# Antibody substitutions against a SUF system NifU family Fe-S cluster assembly protein

Target, a bacterial SUF system NifU family Fe-S cluster assembly protein: MELDNINSLYNDILIEHYQRPFNKKIIENYNIKQEGINPSCGDELELYLKINNQKVEDLSFQGKGCSVSIASASIMCYLISTLKEYNIKDIKDLIDNIIDYIKGKIEYENIFNENFRELKQEFQDLLALKDIYKIPVRLKCALLSWITLKEILEELT

Starting antibody Fv, numbered sequentially along each chain: VH: QVQLVQSGAEVKKPGASVKVSCKASGYTFTNYRMHWVRQAPGQRLEWMGWIISIIDIPRYSQKFQDRVTITRDTSTTTAYMELSSLRSEDTAVYYCALGERKEIRTPFDIWGQGTMVTVSS VL: DIVMTQSPDSLAVSLGERATINCKSSQSVFLDNIQRNLLAWYQQKPGQPPNLLIYWASTRASGVPDRFSGSGSGTDFTLTISSLQAEDVAVYYCHQYLKGPYTFGGGTKVEIK

This is the structural model for those sequences.
């Protein structure tokens, strides 16, 4: 499996999220639905959001495709679900940094500015996506869920 | 079946304001984005702004940003567009419109009947 | 702002003949994340609101006759009426819904020759 090519230390995290994905379901009472498609790997994703008072109350996904795309979507839903008290503008700023991290443009520590400093210890599942950019086909798989959420939040902010 | 019913025609003097209402009927508490679009006589359709009916987040075209206010009343499923400092060039039919789909970027498949606003001295 | 340019401004076509309307955007309206061109076509008859015909550049809205078809991608789009009917006399508008401000073309008036 190509997950083993980058760093075996983080393979267990990716395998866990692929095998037991967090919030891979259609949540009740969603008010926003958004498709995401990566034709390079045949990945198909739907995000389901419940946004209220400019905060993300719940986030889930359905999808099919490669293991990296499913694992990355699971990581995203898991981590963003902990941000119920954050305004969607702040979440969008954080997602922009996470996308840059997955692309290899910044280090893990640089994701977190003053507003997000406390998340550094809680968001360590993102380390499983370290160095994915070194395999270009996998980069699109890893980014699909994050870009789909970014596209939603950009229209709302 | 969702229907959008707008307030009646208005005649205004330059410098006044107008507030057009748009009531959604047959609507069952979904996250529609209510758009406002105007059309001067013989001219193209022109997007003015939008508001999500259950999330009070308005966005405006830069052209109208200093004169337009888009609001809503969730208890009556009614959206409002207010245009201030009216000029003769603001004479137009004003539409509310929405997409029924829950995607954040949708075409406008439901339109109000339009509200004629005439600005004349 | 994405500028939408339609051509021609007006078009006279005999009943049963093909009508072709072009729309060009100043920027691509293709959203890679969903693999769709976010381009719509509307029909507007006098005294009426616009009526959605086509979305995603080529998908007919519910209830739209199959003589209406959309094609194109990126920046260049075409609405085709394969066999013009009397009820098709109207003004047609293209519309991008990729990013705000969500702009419309200048319109093409279709008349019977």
């Amino acid at each position: 499996m190509e997950l083993d090519n980058i760093n075996s230390l983080y393979n267990d995290i990716l395998i866990e999220h692929y095998q037991r994905p967090f919030n891979k379901k259609i949540i009740e009472n969603y008010n926003i639905k958004q498709e995401g498609i990566n034709p390079s790997c045949g990945d198909e994703l739907e995000l389901y959001l419940k946004i209220n008072n400019q905060k993300v109350e719940d986030l889930s996904f359905q999808g099919k495709g490669c293991s990296v795309s499913i694992a990355s979507a699971s990581i995203m839903c898991y981590l963003i679900s902990t941000l119920k008290e954050y305004n969607i503008k702040d979440i969008k700023d954080l997602i922009d940094n996470i996308i840059d991290y997955i692309k290899g443009k910044i280090e893990y520590e640089n994701i977190f500015n003053e507003n997000f400093r406390e998340l550094k210890q809680e968001f360590q599942d993102l380390l499983a996506l370290k160095d994915i950019y070194k395999i270009p086909v996998r980069l699109k798989c890893a980014l699909l869920s994050w870009i789909t959420l970014k596209e939603i939040l950009e229209e709302l902010t | 079946q969702v229907q959008l019913v707008q307030s009646g025609a208005e005649v205004k003097k330059p410098g006044a304001s107008v507030k057009v209402s748009c009531k959604a009927s047959g609507y069952t508490f979904t996250n529609y984005r209510m758009h406002w679009v105007r059309q001067a006589p013989g001219q193209r359709l022109e997007w003015m702004g939008w508001i999500i009916s259950i999330i009070d987040i308005p966005r405006y075209s830069q052209k109208f940003q200093d004169r337009v206010t888009i609001t809503r009343d969730t208890s009556t499923t009614t959206a409002y567009m207010e245009l201030s400092s009216l000029r003769s060039e603001d004479t137009a039919v004003y539409y509310c419109a929405l997409g029924e789909r829950k995607e954040i970027r949708t075409p406008f498949d439901i339109w109000g009947q339009g509200t004629m606003v005439t600005v004349s001295s | 702002d994405i500028v939408m340019t339609q051509s021609p401004d007006s078009l006279a076509v005999s009943l049963g003949e093909r009508a072709t309307i072009n729309c060009k955007s100043s920027q691509s309206v293709f959203l890679d994340n969903i693999q769709r061109n976010l381009l719509a076509w509307y029909q507007q008859k006098p005294g009426q609101p616009p009526n959605l015909l086509i979305y995603w550049a080529s998908t007919r809205a519910s209830g739209v006759p199959d003589r209406f078809s959309g094609s194109g991608s990126g920046t260049d789009f075409t609405l085709t009426i394969s066999s013009l009917q009397a009820e098709d006399v109207a003004v047609y508008y293209c519309h991008q819904y990729l990013k705000g401000p969500y702009t419309f073309g200048g319109g093409t008036k279709v008349e019977i020759k």

Every structure and binding effect described here is computed, not measured.

## Round 1

Light-chain L98->P and Y102->L change CDR-L3, where L98 grazes target E155 and Y102 hydrogen-bonds to it.

The pair is predicted to destabilize the complex greatly and is dropped. No reliable pose emerges. Leucine cannot supply the hydrogen bond and proline may distort the loop, so either could be responsible.

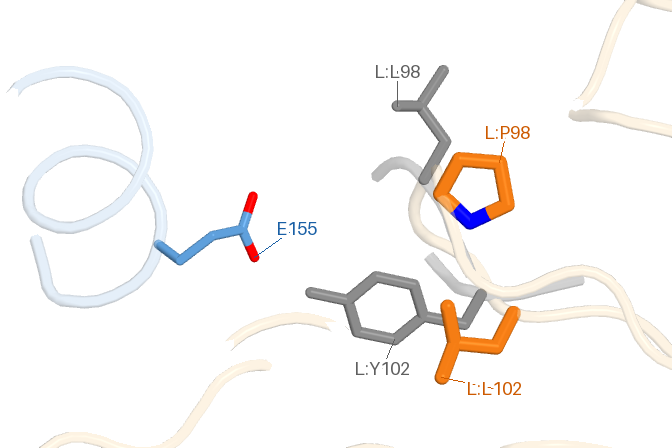
Light-chain L98->P and Y102->L near target E155, with old side chains gray, new ones orange and target residues blue. Each close-up shows one of several predicted models, with close polar atoms joined by dashes; the discussion ignores those that don't recur across predictions.

## Round 2

Heavy-chain E103->R in CDR-H3 accompanies light-chain I34->L in CDR-L1. E103 lightly touches target K33 and Q34, while I34 brushes target Q34, E35 and I37.

This variant outperforms the start in silico, and both substitutions are kept. R103 forms a salt bridge with target E46 and rests against target K33 despite their like charges. L34 packs against target E35. Nearby, heavy-chain R105 switches a salt bridge from target E151 to E154. The charge reversal plausibly helps, but its share is not isolated.

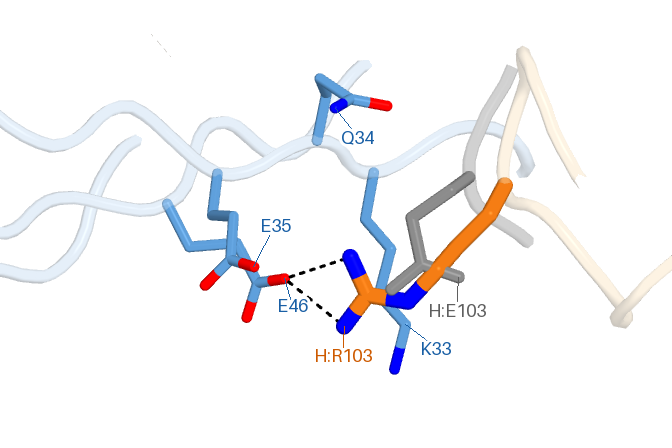
Heavy-chain E103->R with target K33, Q34, E35 and E46.

## Round 3

Heavy-chain I104->K replaces a CDR-H3 side chain that lies against I152 and E155 on a target helix.

The variant falls far below the best design so far in silico and is discarded. Its placement on the target is uncertain. Although glutamates are close, the site probably needs nonpolar packing and tolerates a partly buried charge poorly.

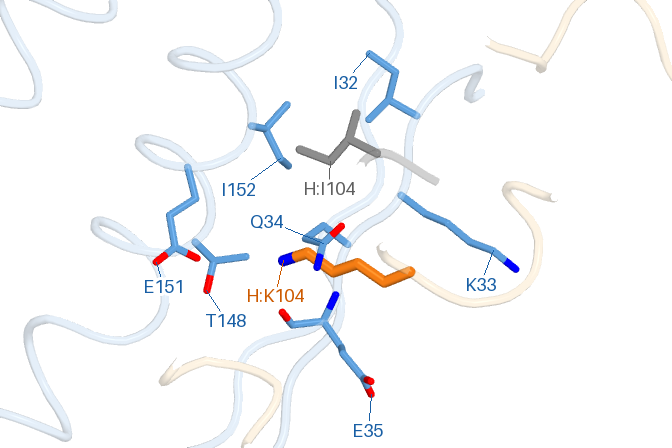
Heavy-chain I104->K laid onto the earlier design's pose, with target I32, E151 and I152.

## Round 4

Heavy-chain I104->L changes the same residue, which contacts target I152 and E155.

Leucine is predicted to stabilize the complex and is carried forward. It retains those contacts and adds target I32 and L156. Branching farther from the backbone likely lets it fit better between the target's strand and helix.

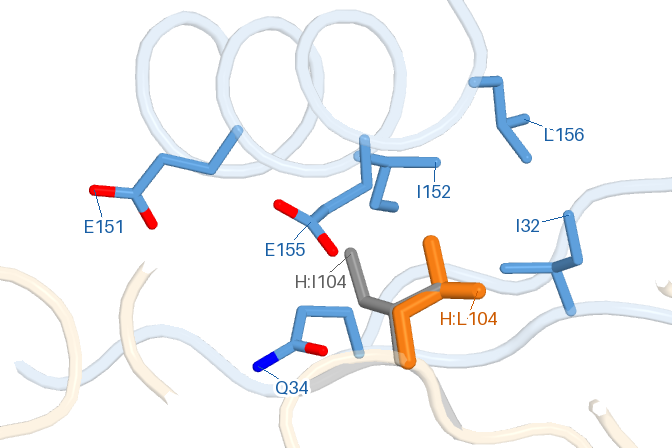
Heavy-chain I104->L among target I32, I152, E155 and L156.

## Round 5

Heavy-chain I52->T and I55->Y alter CDR-H2. I52 grazes target L156, and I55 sits against target N31, I32 and I51.

Together they underperform the best design so far by a wide margin in silico, and neither stays. T52 makes no lasting contact. Y55 keeps target I51, reaches Q54, I88 and L156, and hydrogen-bonds to the L156 backbone. However, both Y55 and heavy-chain L104 lack the earlier contact with target I32. The bulky ring may displace useful packing, or threonine may be too small.

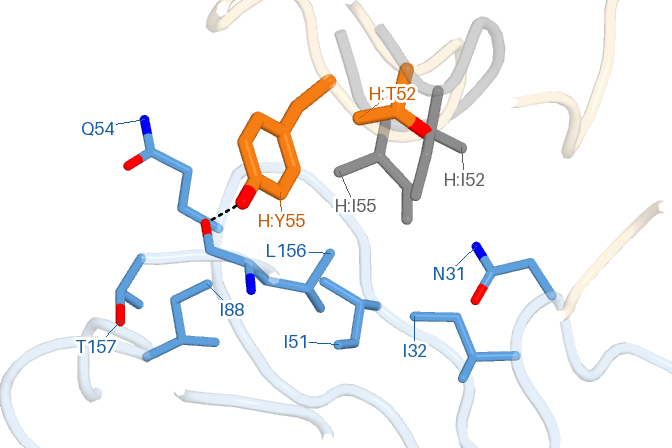
Heavy-chain I52->T and I55->Y with target I32, I51, Q54, I88 and L156.

## Round 6

Heavy-chain R33->Q, R103->L and L104->Y are combined. R33, in CDR-H1, pairs with target E155, and R103 with target E46. L104 contacts target I32, I152, E155 and L156.

Strong destabilization is predicted, so all are rejected. The model finds no convincing pose. Removing the arginines forfeits their salt bridges, and tyrosine may crowd the leucine's site, but these effects cannot be separated.

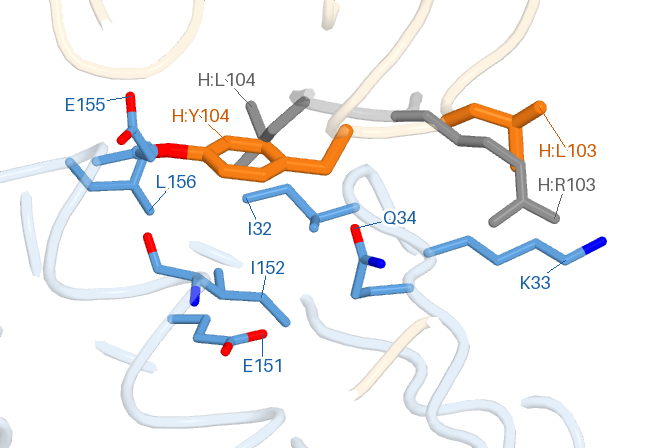
Heavy-chain R103->L and L104->Y with target I32, K33, I152, E155 and L156.

## Round 7

Heavy-chain I52->Y and K102->H come with light-chain P101->V. I52 only skims target L156. K102, in CDR-H3, lies against target Y30 and N31, hydrogen-bonds to the Y30 backbone and pairs backbone to backbone with target K33. P101, in CDR-L3, has no steady contact.

The combination outperforms the best design so far in silico and replaces it. Y52 packs against target I32 and L156 and hydrogen-bonds to the target N31 backbone. H102 keeps the backbone pairing, lies along target Y30, N31 and K33, and moves its other hydrogen bond to the N31 backbone. V101 makes no steady contact either. The rings probably help by combining packing with hydrogen bonding, though neither can take individual credit.

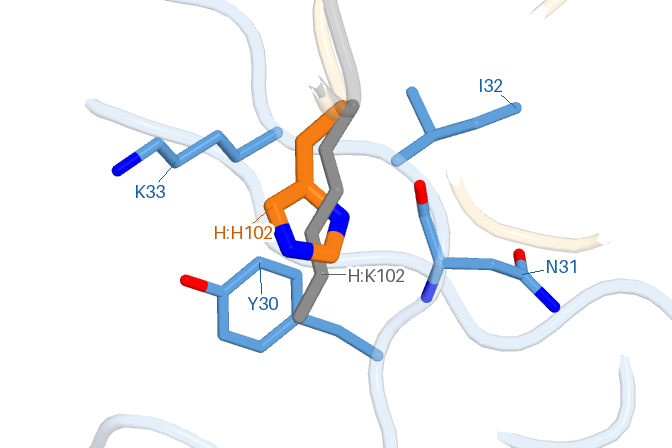
Heavy-chain K102->H beside target Y30, N31, I32 and K33.

## Round 8

Heavy-chain Y52->M replaces the ring that touches target I32 and L156 and bonds to the target N31 backbone.

Methionine underperforms tyrosine in silico and is not adopted. Of these contacts, only I32 remains, and heavy-chain I54 also loses some of its hold. Nonpolar bulk alone seems insufficient here.

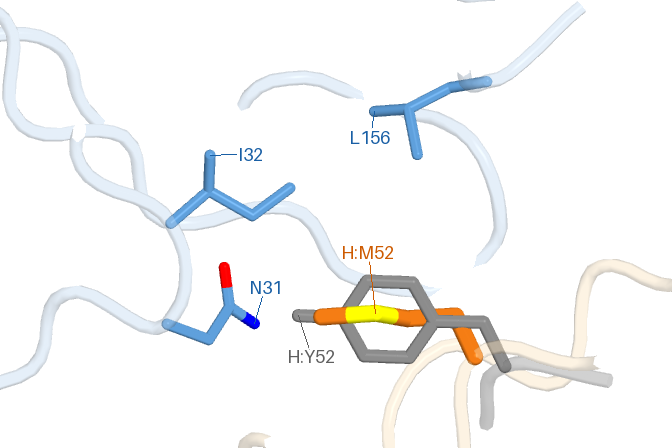
Heavy-chain Y52->M with target N31, I32 and L156.

## Round 9

Heavy-chain I54->L changes a CDR-H2 residue that nestles against target N31, I32 and I51 and makes backbone hydrogen bonds with target N53 and Q54.

The prediction is a large destabilization, so isoleucine stays. L54 touches only target N31, and the backbone bonds disappear. Isoleucine's branch next to the backbone may favor the extended shape needed for that pairing. The swap that helps at heavy-chain 104 thus hurts here.

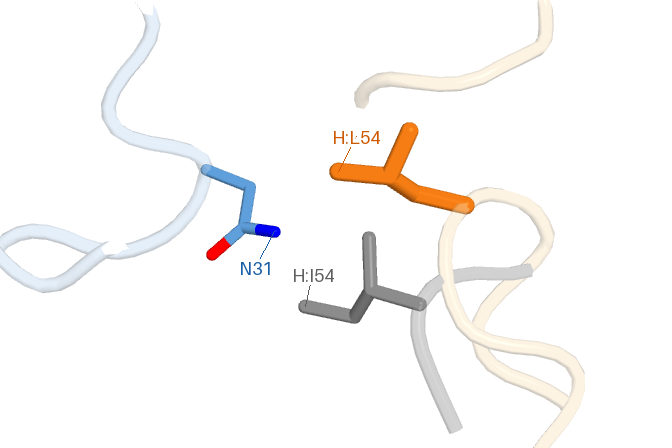
Heavy-chain I54->L near target N31, with the old binder laid onto the new pose.

## Round 10

Heavy-chain I54->L is now paired with light-chain Y102->P. I54 contacts target N31, I32, I51, N53 and Q54, while Y102 hydrogen-bonds to target E155.

In silico, this pair greatly underperforms the best design so far and is set aside. L54 again retains only target N31, P102 has no stable contact, and heavy-chain D56 releases target Q54. Since I54->L is already costly alone, the proline's effect is unclear.

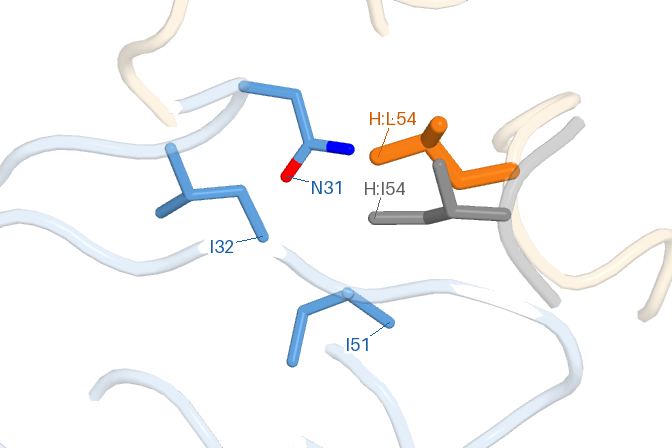
Heavy-chain I54->L with target N31, I32 and I51.

## Round 11

Heavy-chain R103->S joins light-chain N33->D. R103 forms the salt bridge with target E46. N33, in CDR-L1, pairs with the target I37 backbone, hydrogen-bonds to target T148 and lies against target I147, T148 and E151.

These substitutions are predicted to destabilize the complex severely and are abandoned. No dependable pose results. Serine gives up the salt bridge, while aspartate puts negative charge near target E151 and loses asparagine's side-chain hydrogen-bond donor. Either could account for the drop.

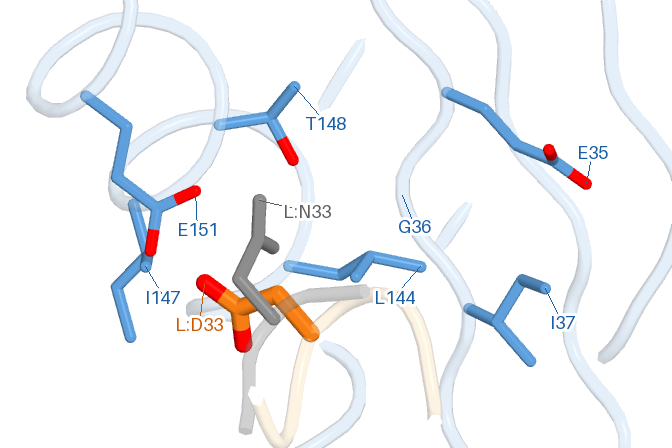
Light-chain N33->D with target I37, I147, T148 and E151.

## Round 12

Light-chain L34->I restores the starting residue, alongside light-chain K99->Q in CDR-L3. L34 rests on target E35, and K99 grazes target E155.

The best design so far strongly outperforms this variant in silico and is retained. Both new residues keep their predecessors' contacts, although heavy-chain R33, W50 and I54 lose some of theirs. Removing positive charge near target E155 may matter, but the local contacts do not explain so large a drop.

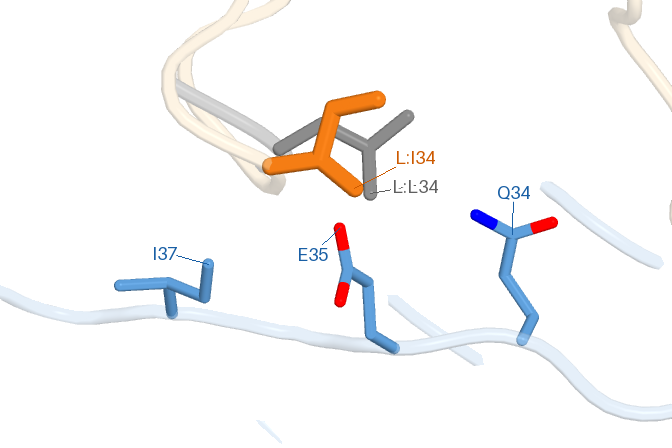
Light-chain L34->I with target Q34, E35 and I37.

## Round 13

Heavy-chain Y52->H exchanges the tyrosine that spans target N31, I32 and L156 for a smaller ring.

Histidine is predicted to destabilize the complex substantially, so tyrosine remains. H52 only brushes target N31, and heavy-chain I54 loses target I32, I51 and its backbone bond to Q54. Together with the methionine result, this suggests the site needs tyrosine's reach, nonpolar face and hydroxyl.

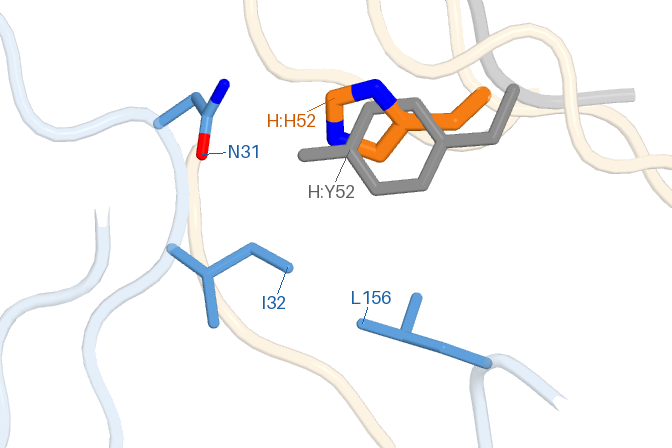
Heavy-chain Y52->H with target N31, I32 and L156.

## Round 14

Heavy-chain T30->N in CDR-H1 is combined with light-chain L34->T and L98->N. T30 skims target N31, L34 lies against target E35, and L98 grazes target E155.

The variant underperforms badly in silico and is not kept. N30 has no steady contact, T34 only brushes target E35 and I37, and N98 remains marginal. Light-chain R36 gains a salt bridge with target E35, but heavy-chain Y52 and I54 lose target L156 and I32, respectively. Weaker packing may be the cause, though no single substitution can be blamed.

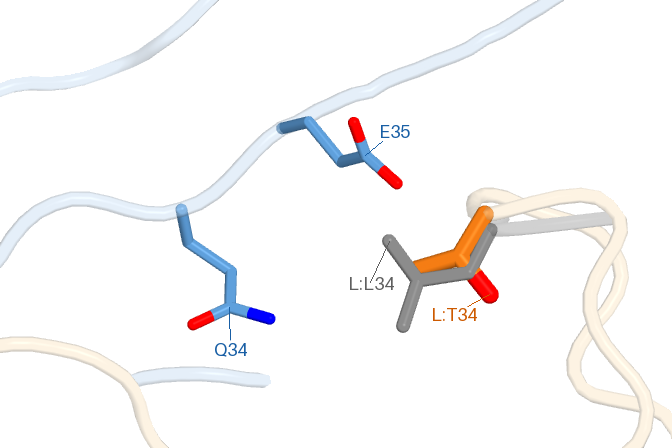
Light-chain L34->T with target Q34 and E35.

## Final design

The best design overall comes from round 7 and far outperforms the start in silico, with a confidently predicted interface. It carries heavy-chain I52->Y, K102->H, E103->R and I104->L, plus light-chain I34->L and P101->V.

Final sequence: VH: QVQLVQSGAEVKKPGASVKVSCKASGYTFTNYRMHWVRQAPGQRLEWMGWIYSIIDIPRYSQKFQDRVTITRDTSTTTAYMELSSLRSEDTAVYYCALGERHRLRTPFDIWGQGTMVTVSS VL: DIVMTQSPDSLAVSLGERATINCKSSQSVFLDNLQRNLLAWYQQKPGQPPNLLIYWASTRASGVPDRFSGSGSGTDFTLTISSLQAEDVAVYYCHQYLKGVYTFGGGTKVEIK

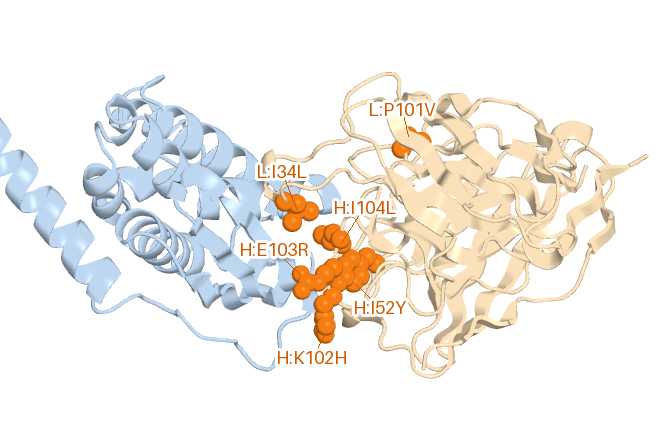
The whole final complex, with the target pale blue, the binder pale orange and side chains that differ from the start as orange spheres.

## What the predictions favor

The predictions favor closely fitted nonpolar side chains around target I32, I51, I152 and L156. Single substitutions give the clearest support to heavy-chain L104, I54 and Y52, whose hydroxyl likely anchors it to the target N31 backbone. Backbone pairing from heavy-chain I54 and H102 and light-chain N33 also holds the modelled interface together.

Positive side chains appear suited to the surrounding glutamates: heavy-chain R103 meets target E46, R105 meets E151 and E155, and R33 meets E155. Neutral hydrogen-bonding groups fit at light-chain N33, against target T148, and light-chain Y102, against target E155. None of these is tested alone.

The predictions disfavor lysine at heavy-chain 104, leucine at 54, and methionine or histidine at 52. With less certainty, they also argue against removing the interface arginines, adding negative charge beside target E151, or replacing light-chain Y102.